Recognition of a Streptomyces DUF6197 family protein by an antibody Fv

The target, a DUF6197 family protein from Streptomyces, has this sequence: MPGTADILRTAAHHINAAGLNTGNQFIDPTTRSIDISAAIYVAAEVTCPNEFHTDELTSLEIIAASAPAMTAIRALSDSLDTGPCFTVIAPGHEVPDYIEHVSNWSATTPVFGDRPPNAAEVIGALLRAANLADTTSAVPQQRAA

The starting binder is an antibody Fv with these heavy and light chains: VH: QVQLQESGPGLVKPSETLSLTCTVSGFKIGSYYYHWVRQAPGKGLEWLGVIDRGGTPFYNTPFTSRLTISVDTSKNQFSLKLSSVTAADTAVYYCARTSYTFIAHWGQGTLVTVSS VL: EIVLTQSPDFQSVTPKEKVTITCRASQSDSYNLHWYQQKPDQSPKLLIKHASKLLSGIPSRFSGSGSGTDFTLTINSLEAEDAATYYCQQVTEDSTTFGQGTKLEIK

The predicted pose of the binder on its target:
Amino acid sequence: MPGTADILRTAAHHINAAGLNTGNQFIDPTTRSIDISAAIYVAAEVTCPNEFHTDELTSLEIIAASAPAMTAIRALSDSLDTGPCFTVIAPGHEVPDYIEHVSNWSATTPVFGDRPPNAAEVIGALLRAANLADTTSAVPQQRAA
Amino acid sequence: QVQLQESGPGLVKPSETLSLTCTVSGFKIGSYYYHWVRQAPGKGLEWLGVIDRGGTPFYNTPFTSRLTISVDTSKNQFSLKLSSVTAADTAVYYCARTSYTFIAHWGQGTLVTVSS
Amino acid sequence: EIVLTQSPDFQSVTPKEKVTITCRASQSDSYNLHWYQQKPDQSPKLLIKHASKLLSGIPSRFSGSGSGTDFTLTINSLEAEDAATYYCQQVTEDSTTFGQGTKLEIK
């Protein structure tokens, strides 16, 4: 079972090989480029669902149902200089949207930038998050999920 | 193939308890939020409540005294009980599931009529 | 009752016309505002999430926008298949609700 740091490094390799996709469909059906959250899922589960290029909503639920993928996505999200938006599920019950956070970050011009991150910058962020995950694994997370 | 299917009696007497079950097939229940939504004939959608991944329910305010939502993981089902029903509770009842953070998967709906 | 008010309740429209449906929400939270389409005898279908993000596979003639607590769904060139009832939804700390719906029919 790959650890979070290994998952993040493997996702960086997937993006390097396939190219970065910043569109709504997790894998571009023409270019086969891959979204950052989808690359993390493929790294974590060692499988690439057909839905990633055919069905946006089903792709979200496939990614969200993977505990190892979501742990890695959260680790990346926590390492960025922006934070996730929160979805309100019910009155008094909100959850952070980690998938949207990392995918939107990879597609959006930073406040003090002039363009969205390119593939090399996204790969760099994944590798830095992997290094943080290696050091953080020596200090257990105390907050309940 | 992920599917949601409502089941239960189509006719319920006034003052009794409306009881419905949603059977989930194609995956194990437990990673999503599950909702009940209803629609009175000719009217709009009305959100009833949700149960979270840990089994904690959250109810729409008008229903807090009458509504119970629960999950049975051994049967891959979640359920609705609405007590003390009247004709105003006649509606098509939908069970639904999130696609991560928003309602995306809906059952076919089942009509429940409250009548003597 | 519901803090989401849609307008109009009903509109009879000619194909190719531009249609605008409005939703007045209780809060300016566009991230938690979504639009659904419901055709007769069918379950609702999500069209637009987060006020303005069109789902993959939904025709580009649909768009959403918001300013303050006023949100709109626009169909730029109506097709016959767009005849349906449209709902906005917002979940807030105080309520979780759908608008009352806007029914579109073809003239």

The site joins a largely nonpolar hairpin, running from about Phe86 to Glu94 and turning at Pro91 and Gly92, to a helical surface where Leu57, Leu60 and Ile99 lie among the acidic Glu56, Glu61 and Glu100. Both antibody chains touch both regions. Binder residues are labelled heavy or light, and unlabelled residues are the target's. Numbering runs sequentially along each chain and follows no antibody convention. Every structure and binding effect described here is computed, not measured.

Each step is compared with the reference, the best design so far, which is initially the starting Fv.

The first step changes heavy valine 50 to phenylalanine, heavy phenylalanine 58 to tyrosine and heavy serine 99 to methionine. For this binder, the combination is predicted to be binding-neutral. In CDR-H2, heavy Phe50 reaches beyond Ile89 to Ala90 and His93, while heavy Tyr58 keeps His93 but gives up Ala90. In CDR-H3, heavy Met99 trades a hydrogen bond to the Leu57 backbone for packing against Glu61 and Ala64, and neighbouring heavy Tyr100 loses some nonpolar contacts. Gains and losses may cancel, and the reference stands.

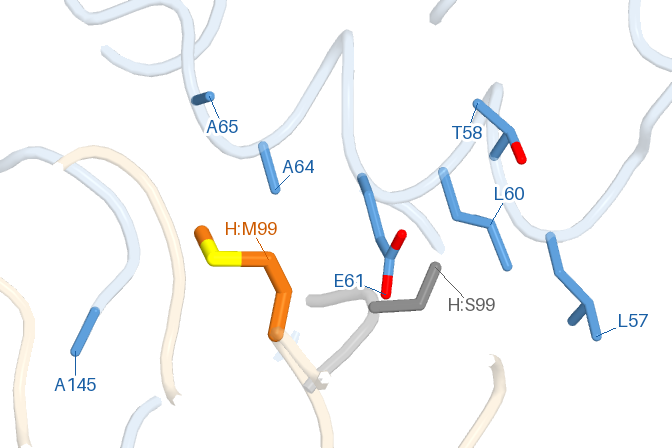
Heavy serine 99 to methionine, with the old side chain gray, the new one orange, and target residues including Leu57, Glu61 and Ala64 blue. Here and below, any dashes link polar atoms that lie close in one sampled model; a bond that most other predictions lack is treated as absent in the text.

The next step changes heavy phenylalanine 58 to asparagine. Relative to the reference, this variant is predicted to bind better, and it becomes the new reference. The ring lies against Ala90 and His93, whereas the amide only grazes Pro91. Heavy Tyr33 gains contact with Ala90 and a hydrogen bond to His93, and heavy Val50 shifts from Ile89 to Ala90. The smaller residue may let its neighbours settle around the hairpin.

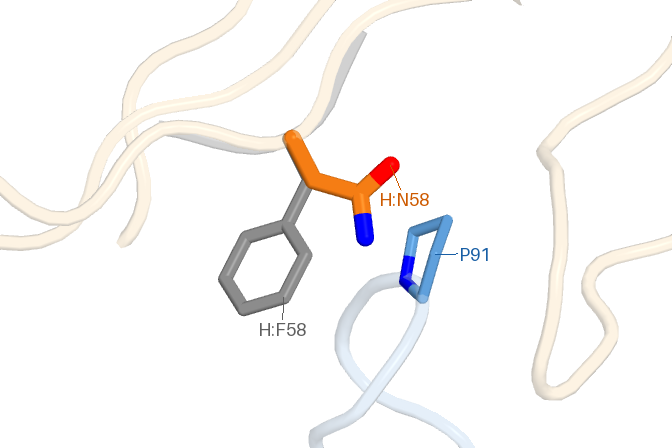
Heavy phenylalanine 58 to asparagine beside target Pro91, with the old binder laid onto the new pose.

With heavy aspartate 52 changed to glutamine and heavy serine 99 to lysine, the binder ends up with far worse predicted binding. In the reference, heavy Asp52 brushes His93, and heavy Ser99 hydrogen-bonds to Glu61 and the Leu57 backbone. The variant cannot be placed reliably on the target, so neither change can be singled out. Both are dropped.

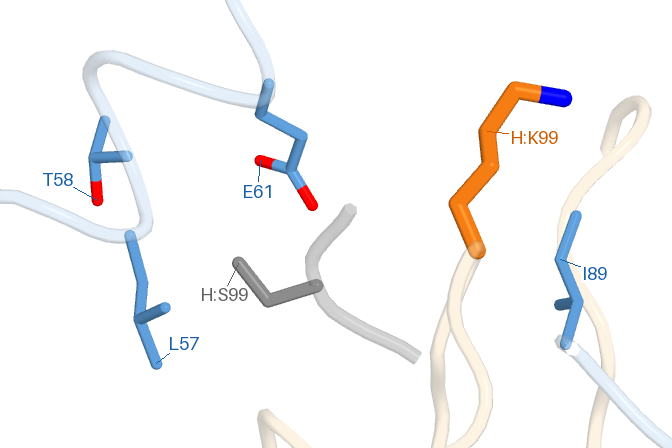
Heavy serine 99 to lysine, overlaid on the earlier pose near target Leu57, Thr58, Glu61 and Ile89.

For this binder, changing heavy threonine 101 to arginine is computed to hinder binding greatly. The threonine, in CDR-H3, hydrogen-bonds to Thr87 and rests against Ile89. Arginine gives up both interactions to reach Val95, the Pro96 backbone and a salt bridge with Asp97. Meanwhile heavy Ser99 and heavy Phe102 lose their hold on Leu57. Accommodating the long, charged side chain seems to disturb the loop by more than the salt bridge repays, and threonine stays.

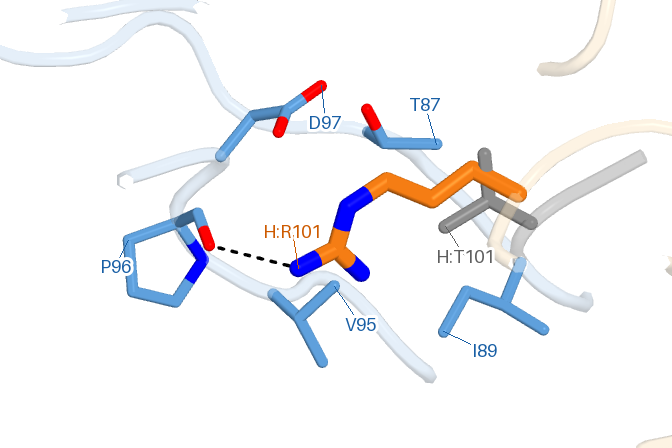
Heavy threonine 101 to arginine among target Thr87, Ile89, Val95, Pro96 and Asp97.

Next come light lysine 49 to tyrosine and light aspartate 94 to methionine. Against the reference, the pair is expected to bind far worse and is discarded. Light Lys49, a framework residue, forms a salt bridge with Glu56, while light Asp94 in CDR-L3 scarcely meets Pro91. The lost charge pair is a plausible cause, but the changes are not separated and the variant has no dependable pose.

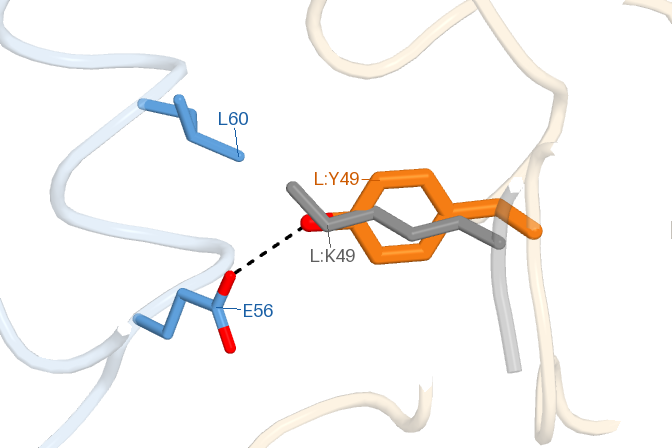
Light lysine 49 to tyrosine near target Glu56 and Leu60.

As for heavy aspartate 52 to phenylalanine with heavy threonine 98 to asparagine, the binder ends up with better modelled binding. Heavy Thr98 only skims Glu61 and Ile89, but the asparagine, whose amide reaches farther, hydrogen-bonds to the Ile89 backbone. Heavy Phe52 finds no lasting partner. Elsewhere light Lys53 gains a salt bridge with Glu100, and heavy Ser99 loses its bond to Glu61. The new backbone bond may contribute, though the credit belongs to the pair, and both enter the reference.

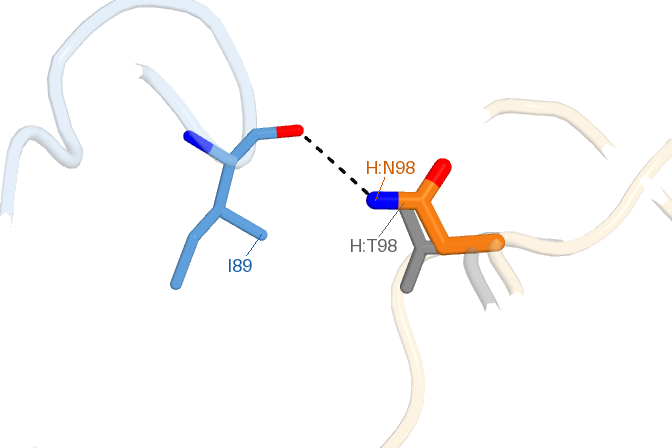
Heavy threonine 98 to asparagine beside target Ile89.

Changing light aspartate 29 to valine is predicted to hinder binding severely. This CDR-L1 aspartate has no consistent contact with the target, and the variant yields no trustworthy pose, so contacts do not explain the result. An effect on loop shape is possible. The aspartate is retained.

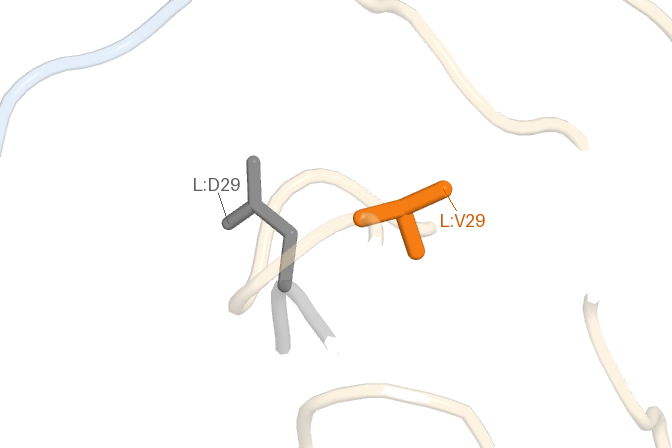
Light aspartate 29 to valine, with no target residue close enough to draw.

Another CDR-L1 step changes light asparagine 32 to glycine. Relative to the reference, it is expected to bind far worse. The asparagine hydrogen-bonds to the backbone of Phe86 and Val88 and lies against Thr87 and Val88. Glycine has no side chain to do either, which probably explains why no convincing complex emerges. The reference is unchanged.

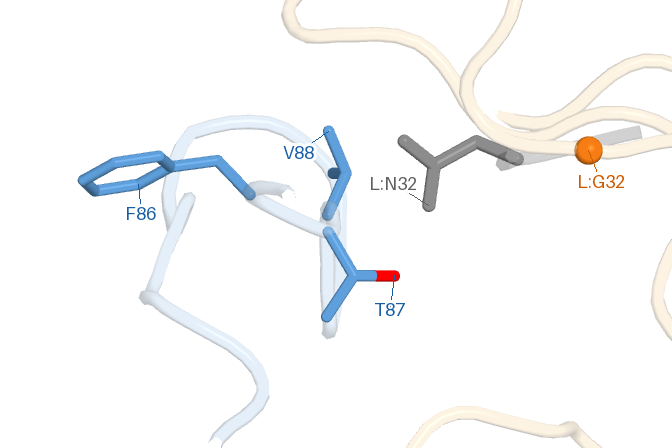
Light asparagine 32 to glycine alongside target Phe86, Thr87 and Val88.

With light valine 91 changed to leucine, light aspartate 94 to tyrosine and light serine 95 to arginine, predicted binding ends up far worse. Light Val91 sits against Val88 and Ala90, and the other two just reach Pro91. All three replacements enlarge CDR-L3 and might crowd the hairpin, but without a reliable pose this is conjecture. None is kept.

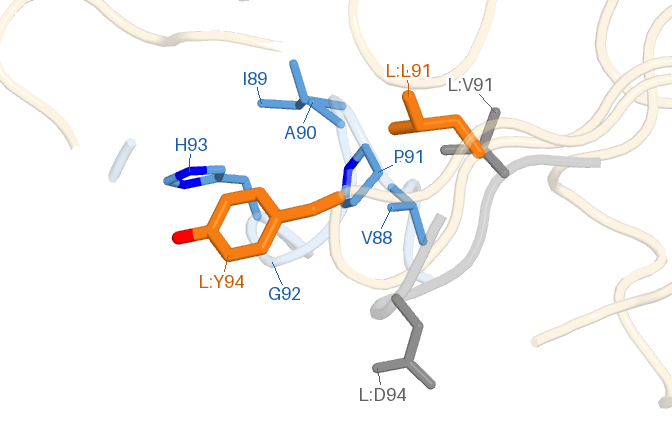
Light aspartate 94 to tyrosine and light valine 91 to leucine, overlaid on the earlier pose beside target Val88 through His93.

For this binder, heavy serine 99 to alanine is computed to be binding-neutral. The hydroxyl's bond to the Leu57 backbone gives way to nonpolar contact with the same residue, apparently an even exchange. The reference keeps serine.

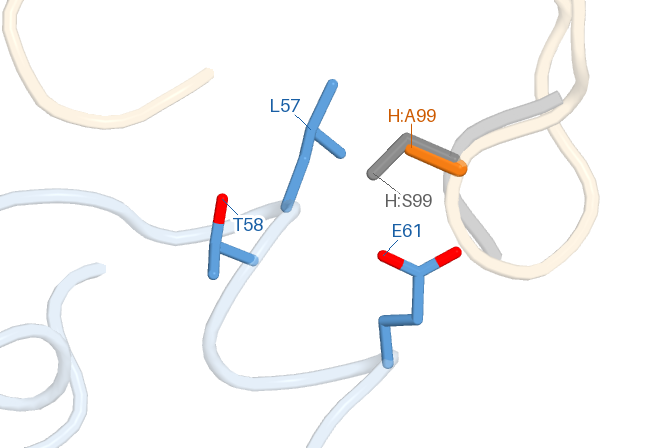
Heavy serine 99 to alanine near target Leu57, Thr58 and Glu61.

The following step changes heavy tyrosine 33 to arginine. Compared with the reference, it is predicted to bind far worse and is set aside. The CDR-H1 tyrosine covers Ile89, Ala90 and His93, while the variant's placement is uncertain. A long, positively charged side chain may be poorly suited to this largely nonpolar patch.

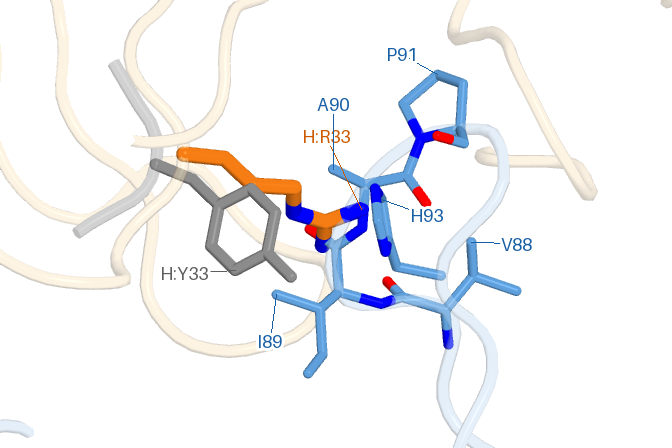
Heavy tyrosine 33 to arginine, overlaid on the earlier pose near target Ile89, Ala90 and His93.

Heavy serine 99 to alanine returns, now with light glutamate 93 to leucine and light threonine 96 to leucine. The binder ends up with better predicted binding, and all three enter the reference. Light Glu93 holds a negative charge near Glu94. Leucine removes it, preserves the main-chain hydrogen bond to Gly92, and lies against Gly92, His93 and Glu94. Light Leu96 turns a marginal contact with Pro91 into packing, and heavy Ala99 again meets Leu57. Since the alanine alone is neutral, the gain probably comes from the CDR-L3 pair, in unknown shares.

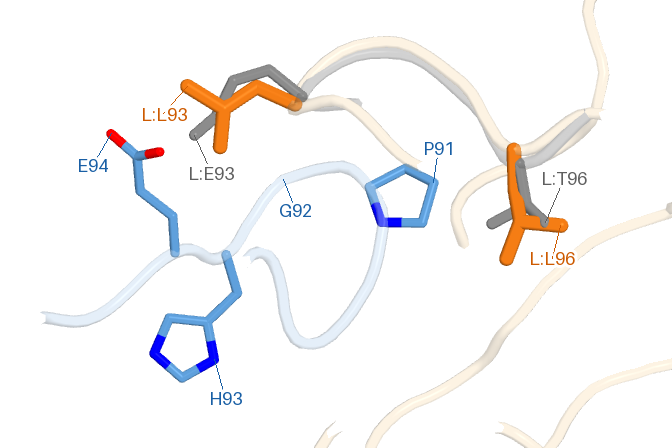
Light glutamate 93 to leucine and light threonine 96 to leucine around target Pro91, Gly92, His93 and Glu94.

Together, heavy tyrosine 100 to glycine, light tyrosine 31 to lysine and light serine 95 to alanine are predicted to hinder binding greatly. Heavy Tyr100 lies against Leu60, Ala64 and Ile99, light Tyr31 covers Cys85 through Thr87, and both hydrogen-bond to Asp97. Light Ser95 is peripheral. No credible pose is found, plausibly because both rings are gone, and the changes are dropped.

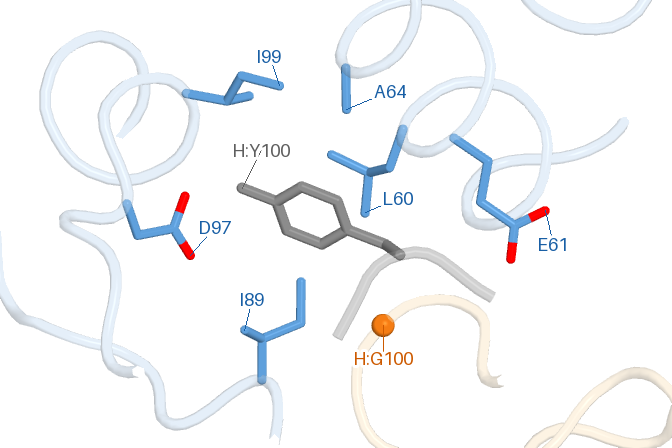
Heavy tyrosine 100 to glycine among target Leu60, Glu61, Ala64, Asp97 and Ile99.

Another step combines heavy tyrosine 33 to aspartate, heavy asparagine 58 to tyrosine and heavy threonine 101 to histidine. Relative to the reference, it is expected to bind about the same. Heavy Asp33 retains only a glancing contact with Ile89, but heavy Phe52 now covers Ala90 and His93. Heavy Tyr58 loses the hydrogen bond to the Pro91 backbone and adds contact with Gly92, while heavy His101 loses the bond to Thr87 and adds Val95. The heavy Asn98 backbone bond and the light Lys53 salt bridge also disappear. New packing may offset these losses, and the reference stands.

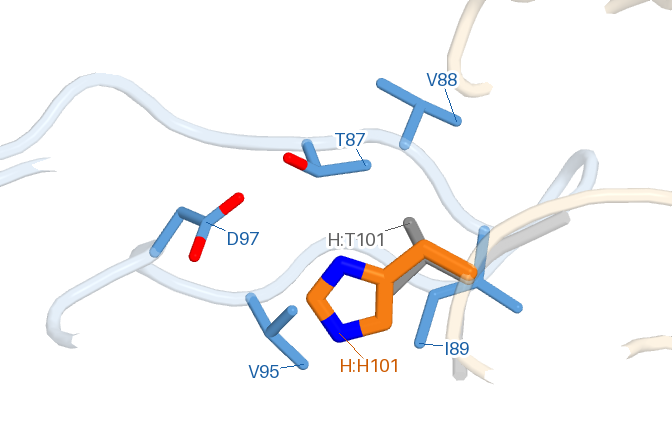
Heavy threonine 101 to histidine near target Thr87, Ile89, Val95 and Asp97.

The best design overall carries heavy Phe52, Asn58, Asn98 and Ala99 with light Leu93 and Leu96. It is predicted to bind far better than the start, with a confidently modelled interface. Its sequence is: VH: QVQLQESGPGLVKPSETLSLTCTVSGFKIGSYYYHWVRQAPGKGLEWLGVIFRGGTPNYNTPFTSRLTISVDTSKNQFSLKLSSVTAADTAVYYCARNAYTFIAHWGQGTLVTVSS VL: EIVLTQSPDFQSVTPKEKVTITCRASQSDSYNLHWYQQKPDQSPKLLIKHASKLLSGIPSRFSGSGSGTDFTLTINSLEAEDAATYYCQQVTLDSLTFGQGTKLEIK

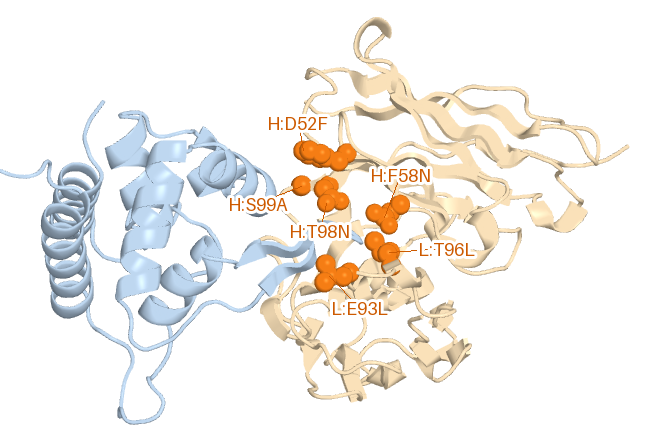
The whole final complex, with the target pale blue, the binder pale orange and the changed side chains as orange spheres.

On the hairpin, the predictions favor nonpolar cover combined with amides that bond to the backbone. Light Val91, Leu93 and Leu96 and heavy Tyr33 supply the cover, and light Asn32 and heavy Asn58 and Asn98 supply the amides. Among those amides, only light Asn32 and heavy Asn58 are supported by single changes, and the heavy Tyr33 ring appears replaceable when neighbours compensate. Around Asp97 and the helices, the favored design keeps the aromatic heavy Tyr100 and light Tyr31, uses a small residue at heavy 99, and meets the glutamates with heavy Arg97 and light Lys49 and Lys53.

The predictions disfavor arginine at heavy 33 or heavy 101 despite the site's acidity, glycine at light 32, and valine in place of light Asp29. Less directly, the combined changes argue against an acid facing Glu94, against removing both tyrosines at Asp97, and against enlarging light 91, 94 and 95 together.